# A minibinder against the helix and strand surface of a phage-related protein

The binder covers a surface formed mainly by helices and a neighbouring strand of the target, a phage-related protein from Actinomycetes. Tryptophan, phenylalanine, leucine and valine side chains make a hydrophobic patch there, bordered by lysines and arginines.

Target sequence: MPRERRQKDSEASDASPQVRQERKWIWYHPEQDGKPAKKEFNSLPAAGKGRLLAVVKRYLEGASRRHDIDHLGSGMYEARTQVGNDHYRVLFFHWGPDCVALTAFYKNQRKTPKVEKERAESRRTQWEGQYGKHP

Starting binder sequence: MLSVSERIARIFKQAKRRAYRLRKQGKKRELNRFLDDFFEEYAAALFSLPVEDADELAEAKKAFFQNLAPLLEEGGYSAATFLRLFRELTDA

The 92-residue minibinder initially meets this surface with its helices 2 and 4. All structures, and the direction of every change in binding, come from computation and have not been checked by experiment. Each variant is made from and compared with the reference, the best design up to that point.

## Helices 2 and 4 on the target face

The first variant combines Glu40→Lys, Phe82→Ser and Arg84→Tyr. In helix 2 of the starting design, Glu40 forms salt bridges with target Arg51, Arg58 and Arg65. In helix 4, Phe82 rests against target Leu53 and Lys57, and Arg84 pairs with target Glu22. The variant ranks worse and is dropped. It cannot be placed reliably on the target. A lysine facing arginines and the removal of an aromatic contact are both plausible causes, but their effects cannot be separated.

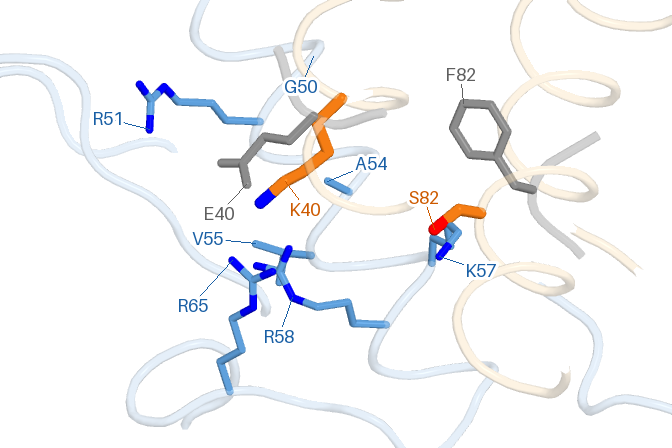
Glu40→Lys and Phe82→Ser are overlaid on the reference pose near target Arg51, Lys57, Arg58 and Arg65, with old side chains gray, new ones orange and target residues blue. Dashes in these pictures mark polar contacts in a single prediction; the text follows the consensus of the predictions, so the two can differ.

Glu88→Gln alters a helix 4 residue that lies against target Trp27, forms a salt bridge with target Lys35 and makes a backbone hydrogen bond to target Lys38. The variant ranks far better and becomes the reference. Gln88 keeps the Lys38 bond and exchanges the salt bridge for a hydrogen bond to the backbone of target Trp25. An amide can donate a hydrogen bond where a carboxylate cannot, which probably suits this strand. The gain comes although binder Glu40 loses target Arg65 and binder Thr81 loses target Leu60.

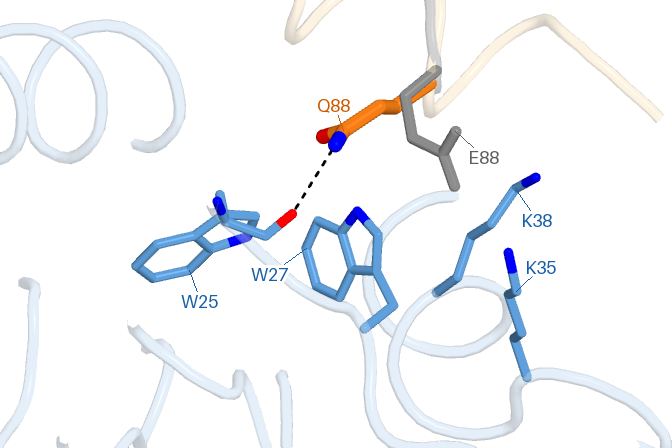
Glu88→Gln is shown with target Trp25, Trp27, Lys35 and Lys38.

Leu89→Phe changes the adjacent residue, which contacts target Trp27, Phe41 and Leu53 and has a backbone hydrogen bond to target Asn42. The mutation is predicted to strengthen binding and is kept. Phe89 retains the nonpolar contacts and adds target Trp25 and Val56, while its backbone bond moves to target Lys38. The larger ring appears to fill the hydrophobic patch more completely. Nearby, binder Phe47 gains target Phe41, and the backbone bond of binder Gln88 switches from target Lys38 to Trp27.

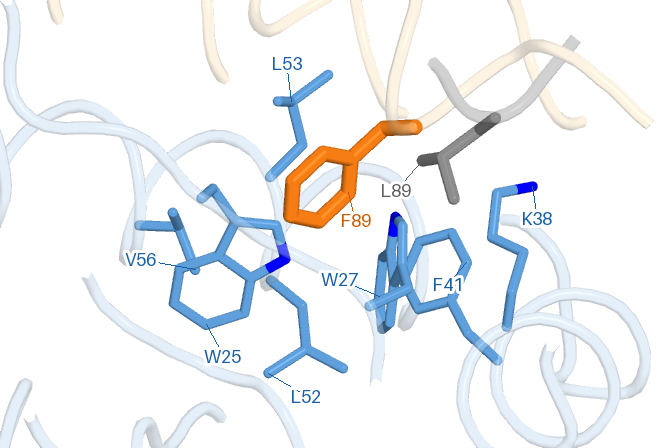
Leu89→Phe is shown among target Trp25, Trp27, Phe41, Leu53 and Val56.

In helix 2, Phe39→Trp enlarges a ring that lies across target Leu53, Ala54 and Lys57. This variant is expected to be a weaker binder, so phenylalanine stays. Trp39 no longer reaches Lys57, and binder Leu85 loses target Leu53, suggesting that the bulkier ring fits poorly and disturbs the packing beside it.

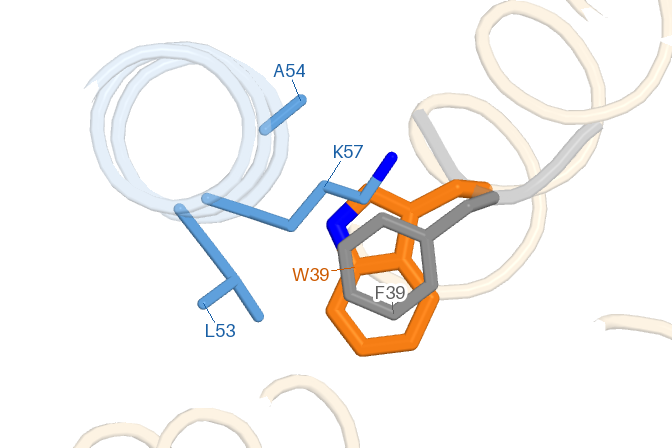
Phe39→Trp is shown beside target Leu53, Ala54 and Lys57.

The next variant carries Glu40→Asp, Arg84→Tyr and Leu85→Arg. In the reference, Glu40 pairs with target Arg58 and Arg65, Arg84 pairs with target Glu22, and Leu85 sits among target Trp25, Leu53, Val56, Lys57 and Leu60. The combination ranks far worse and is discarded. No dependable complex emerges. Placing a charge in the largely nonpolar site of Leu85 is a likely cost, although the shorter acid and the loss of Arg84 may also matter.

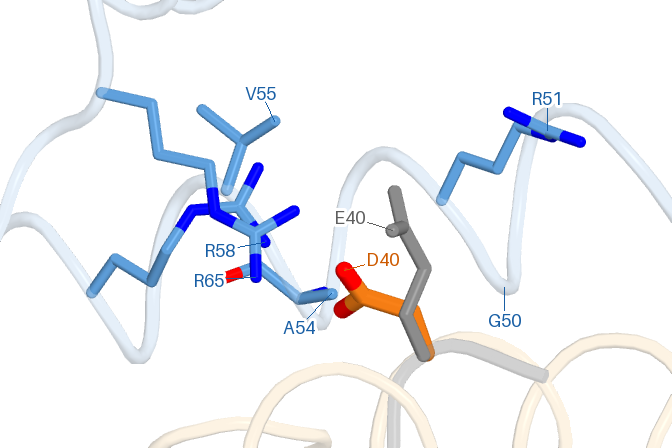
Glu40→Asp is overlaid on the reference pose near target Arg51, Ala54, Arg58 and Arg65.

## The binder's termini and the rim of the interface

Asp91→Thr falls in the C-terminal loop, where Asp91 makes a backbone hydrogen bond to target Lys38. It is predicted to weaken binding and is not kept. Thr91 preserves that bond, and helix 4 gains contacts while binder Phe39 loses target Lys57. These mixed changes give no clear explanation, though a negative charge may be useful near the lysine-rich surface.

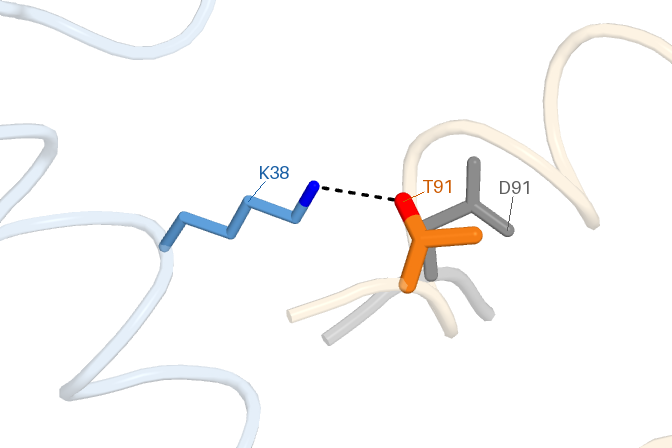
Asp91→Thr is shown with target Lys38.

Ala80→Ser adds a hydroxyl at a helix 4 position with no persistent target contact. The variant ranks about the same, and the reference stands. The serine also finds no lasting partner, consistent with the neutral result.

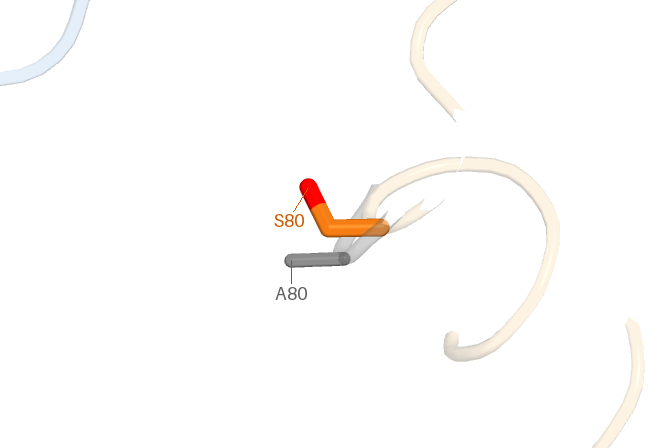
Ala80→Ser is shown with no target residue near enough to draw.

Thr81→His replaces a neighbouring residue that only grazes target Glu22. Predicted binding is essentially unchanged, and threonine is retained. The histidine lies more fully against Glu22, but this peripheral contact seems to add little.

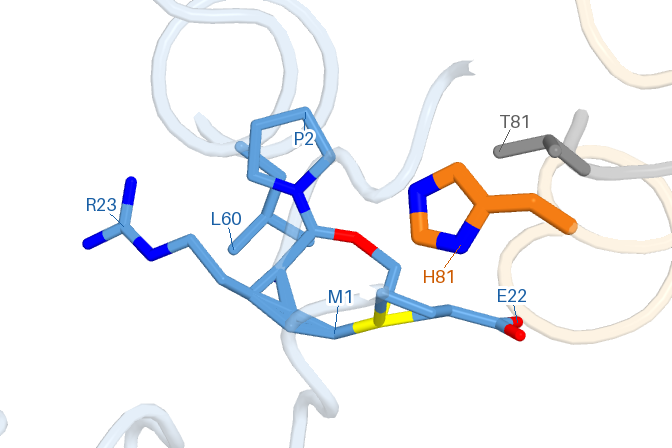
Thr81→His is shown near target Glu22, Arg23 and Leu60.

Met1→Gly, Phe65→Tyr and Leu83→Lys together alter the N-terminus, helix 3 and helix 4, at positions that do not consistently touch the target. The variant ranks better, and all three mutations are carried forward. The new residues make no stable target contact either, so the interface does not explain the gain. An effect on the binder's own fold is possible.

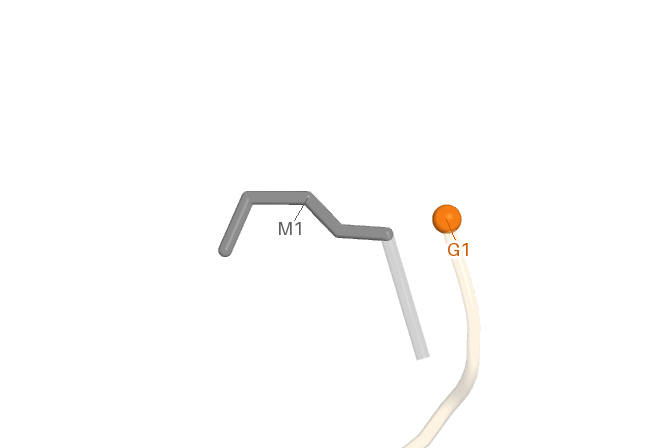
Met1→Gly is shown with the old binder overlaid on the new pose and no target residue within drawing range.

## The arginine cluster, the hydrophobic patch and their margins

Glu40→Trp replaces the acid that contacts target Ala54 and bridges to target Arg58 and Arg65. The variant is expected to be a far weaker binder and is rejected. Its position on the target is uncertain. Tryptophan removes the complementary charge and adds considerable bulk, either of which could unseat helix 2.

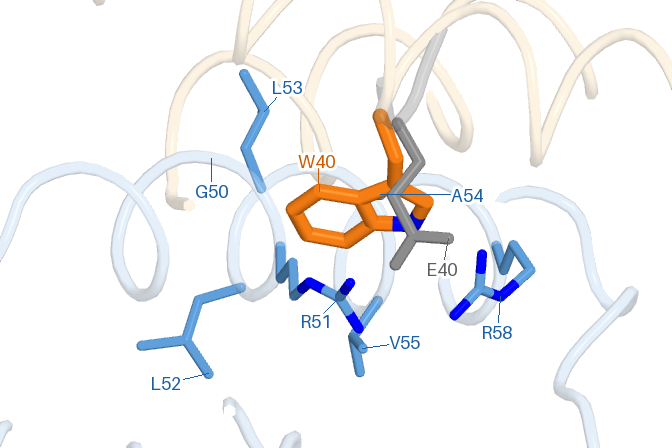
Glu40→Trp is overlaid on the reference pose near target Arg51, Ala54 and Arg58.

Another variant joins Phe39→Leu, Arg84→His and Asp91→Leu. Phe39 covers target Leu53, Ala54 and Lys57, Arg84 now sits near the like charge of target Lys24, and Asp91 has its backbone bond to target Lys38. The variant ranks far worse and is set aside. The binder shifts on the target, and Leu39 misses Leu53. His84 meets Lys24 and hydrogen-bonds to the backbone of target Trp25, while Leu91 keeps the Lys38 bond. Positions 39 and 91 are plausible sources of the loss, since single mutations at each also rank worse.

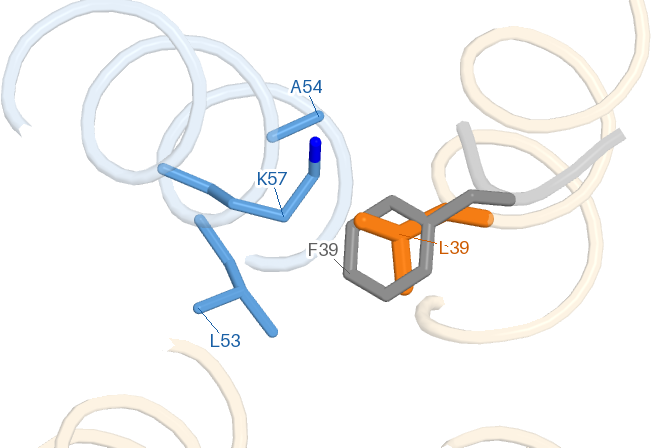
Phe39→Leu is shown beside target Leu53, Ala54 and Lys57.

Phe39→Asp, Phe47→Trp and Thr81→Arg are then combined. Phe39 has the same partners as before, Phe47 in helix 2 lies against target Phe41, Ala46, Lys49 and Gly50, and Thr81 touches target Glu22. The set is predicted to weaken binding greatly and is not adopted. The modelled complex is too uncertain to give contacts. An acid on a nonpolar surface and an oversized ring near Gly50 could both contribute, but no mutation is isolated.

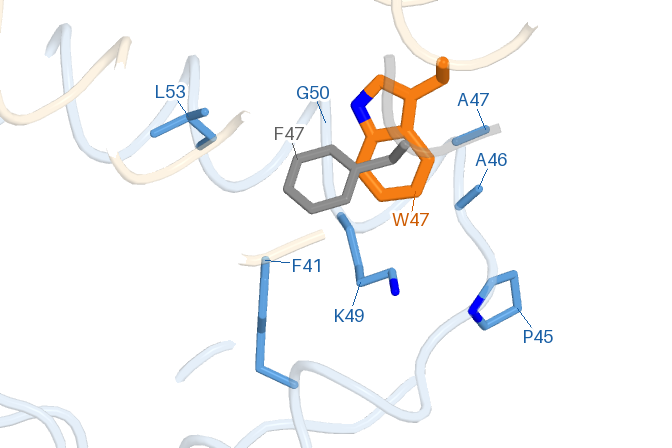
Phe47→Trp is overlaid on the reference pose near target Phe41, Ala46, Lys49 and Gly50.

Asp36→Thr changes a helix 2 residue that forms salt bridges with target Arg58 and Arg65. It ranks far worse, and aspartate stays. The binder no longer takes up a well-defined position. Because threonine is similar in size, the result points mainly to a need for negative charge opposite these arginines.

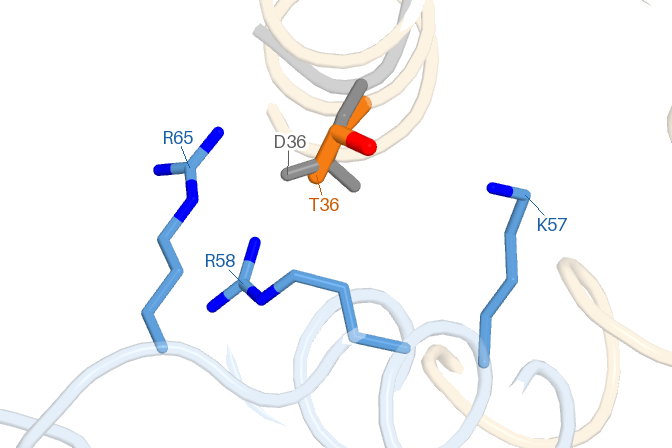
Asp36→Thr is overlaid on the reference pose near target Lys57, Arg58 and Arg65.

Ala92→Leu enlarges the C-terminal residue, which brushes target Lys38 and Asn42. The variant is expected to be a much weaker binder and is dropped. Leu92 has no lasting target contact, and binder Thr81, Leu85 and Asp91 lose target Glu22, Trp25 and Lys38, respectively. The larger side chain may displace the tail and loosen helix 4.

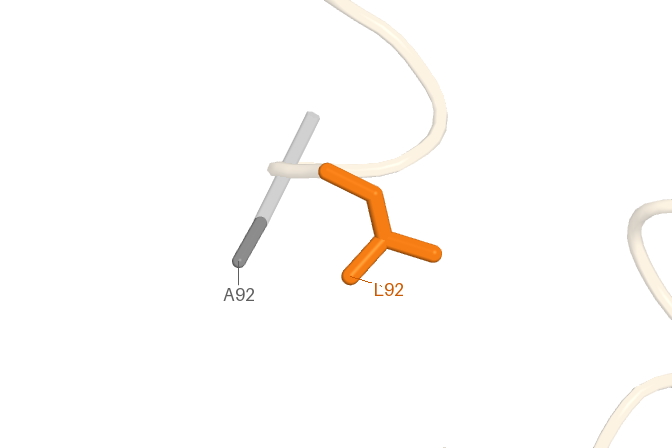
Ala92→Leu is shown with the old binder overlaid on the new pose and no target residue close enough to draw.

Leu85→Gly removes a side chain that contacts target Trp25, Leu53, Lys57 and Leu60. The mutation is predicted to weaken binding sharply, so leucine remains. No trustworthy binding arrangement is found. Glycine probably leaves a gap over the hydrophobic patch, and its flexibility may also destabilize helix 4.

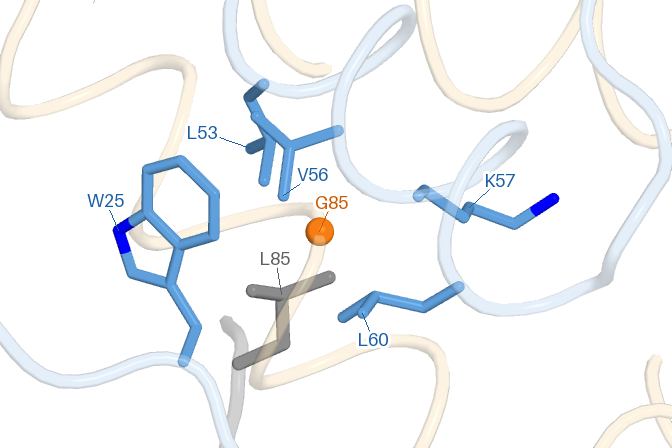
Leu85→Gly is overlaid on the reference pose among target Trp25, Leu53, Val56, Lys57 and Leu60.

Phe89→Met substitutes a flexible chain for the ring lying among target Trp25, Trp27, Phe41, Leu53 and Val56. The variant ranks far worse, leaving the reference unchanged. Its placement is again unreliable. Since both leucine and methionine fall below phenylalanine here, the site seems to favor a broad, rigid ring over nonpolar character alone.

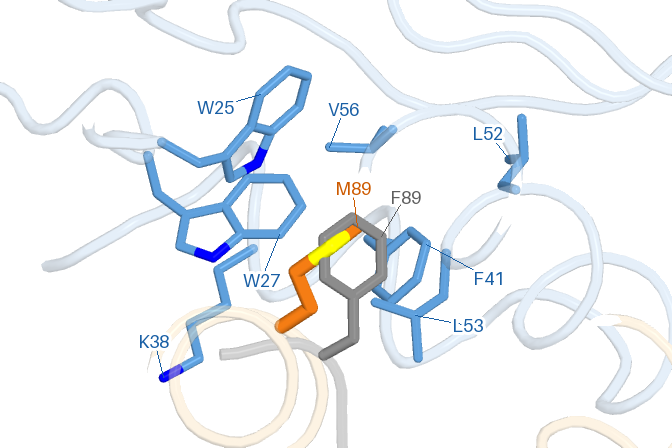
Phe89→Met is shown among target Trp25, Trp27, Phe41, Leu53 and Val56.

## The target strand and the flanks of the site

Glu41→Gln, Leu68→Tyr and Arg84→His are introduced together. Glu41 in helix 2 and Leu68 in helix 3 have no regular target partners, and Arg84 lies close to the positive charge of target Lys24. The variant is expected to be a stronger binder and becomes the reference. His84 rests against target Lys24 and Trp25 and hydrogen-bonds to the Trp25 backbone. Tyr68 just reaches target Lys57, and Gln41 stays out of contact. Exchanging charge repulsion for a hydrogen bond is a reasonable explanation, but His84 is not tested alone and also occurs in an earlier combination that ranks far worse.

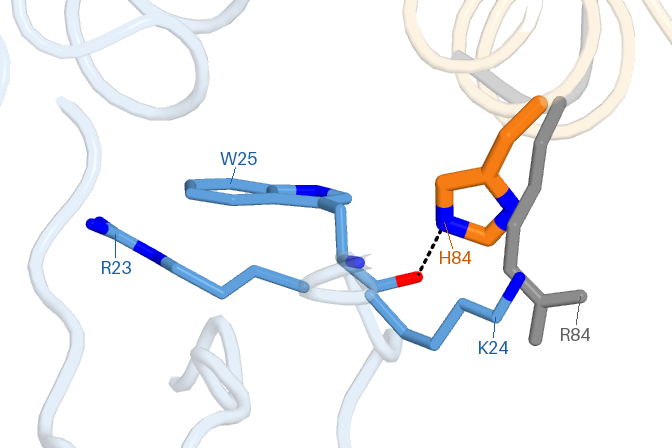
Arg84→His is shown with target Arg23, Lys24 and Trp25.

Ser48→Ala is paired with Ala80→Ser. Ser48 in helix 2 lightly contacts target Ala46 and Ala47, while Ala80 has no stable partner. The pair ranks better and is kept. Ala48 skims Ala46, and Ser80 now hydrogen-bonds to target Glu22. Target Lys57 also gains a salt bridge with binder Asp36 and a hydrogen bond with binder Tyr68. Ala80→Ser alone is neutral in the earlier design, so the gain may reflect the helix-favoring alanine, a changed setting for the serine, or both.

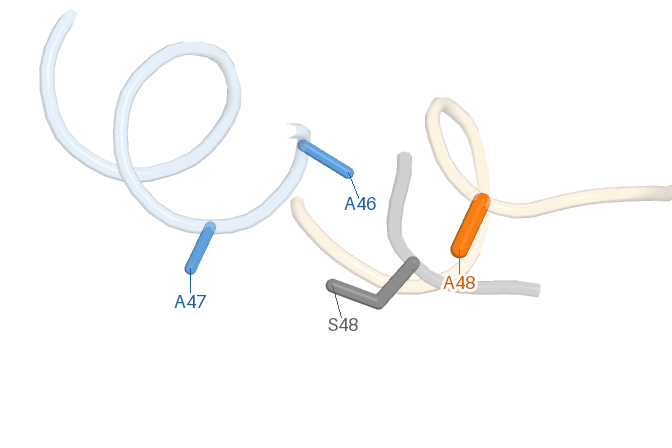
Ser48→Ala is shown beside target Ala46 and Ala47.

## The whole interface

This variant is the best design overall. It carries Met1→Gly, Glu41→Gln, Ser48→Ala, Phe65→Tyr, Leu68→Tyr, Ala80→Ser, Leu83→Lys, Arg84→His, Glu88→Gln and Leu89→Phe. It ranks far better than the starting design, and its interface is predicted with confidence.

Final binder sequence: GLSVSERIARIFKQAKRRAYRLRKQGKKRELNRFLDDFFEQYAAALFALPVEDADELAEAKKAFYQNYAPLLEEGGYSASTFKHLFRQFTDA

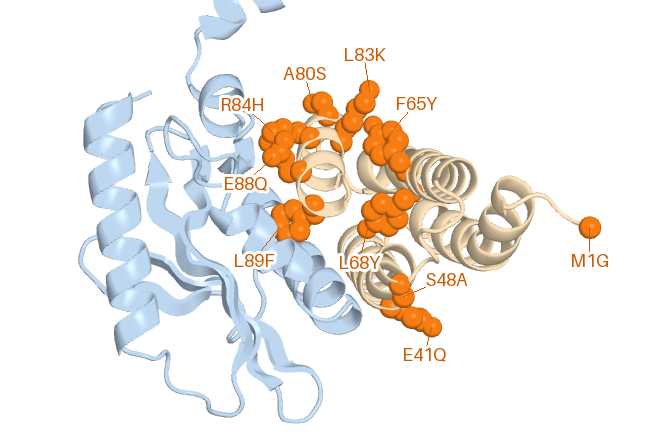
The final complex is shown with the target pale blue, the binder pale orange and side chains that differ from the start as orange spheres.

The predictions favor a binder that covers the hydrophobic patch around target Trp25, Trp27, Phe41, Leu53 and Val56 with closely fitting side chains: phenylalanine at binder positions 39 and 89 and leucine at 85. Binder Phe47 and Phe82 extend the packing, although neither is mutated alone. Opposite target Arg58 and Arg65, the predictions favor acids at binder positions 36 and 40.

Along the target strand, they favor side chains that can hydrogen-bond to the backbone, most clearly glutamine at binder position 88. Binder His84, Ser80 and Tyr68 add polar contacts to the strand and rim, but their support comes only from combined mutations.

The changes to avoid, on these predictions, are removing the acids at binder positions 36 and 40, enlarging the ring at 39, stripping the side chain from 85, giving up the ring at 89, and replacing the tail's Asp91 with threonine or Ala92 with leucine. Charged residues at the nonpolar positions 39 and 85 also look unfavorable, though they appear only alongside other mutations.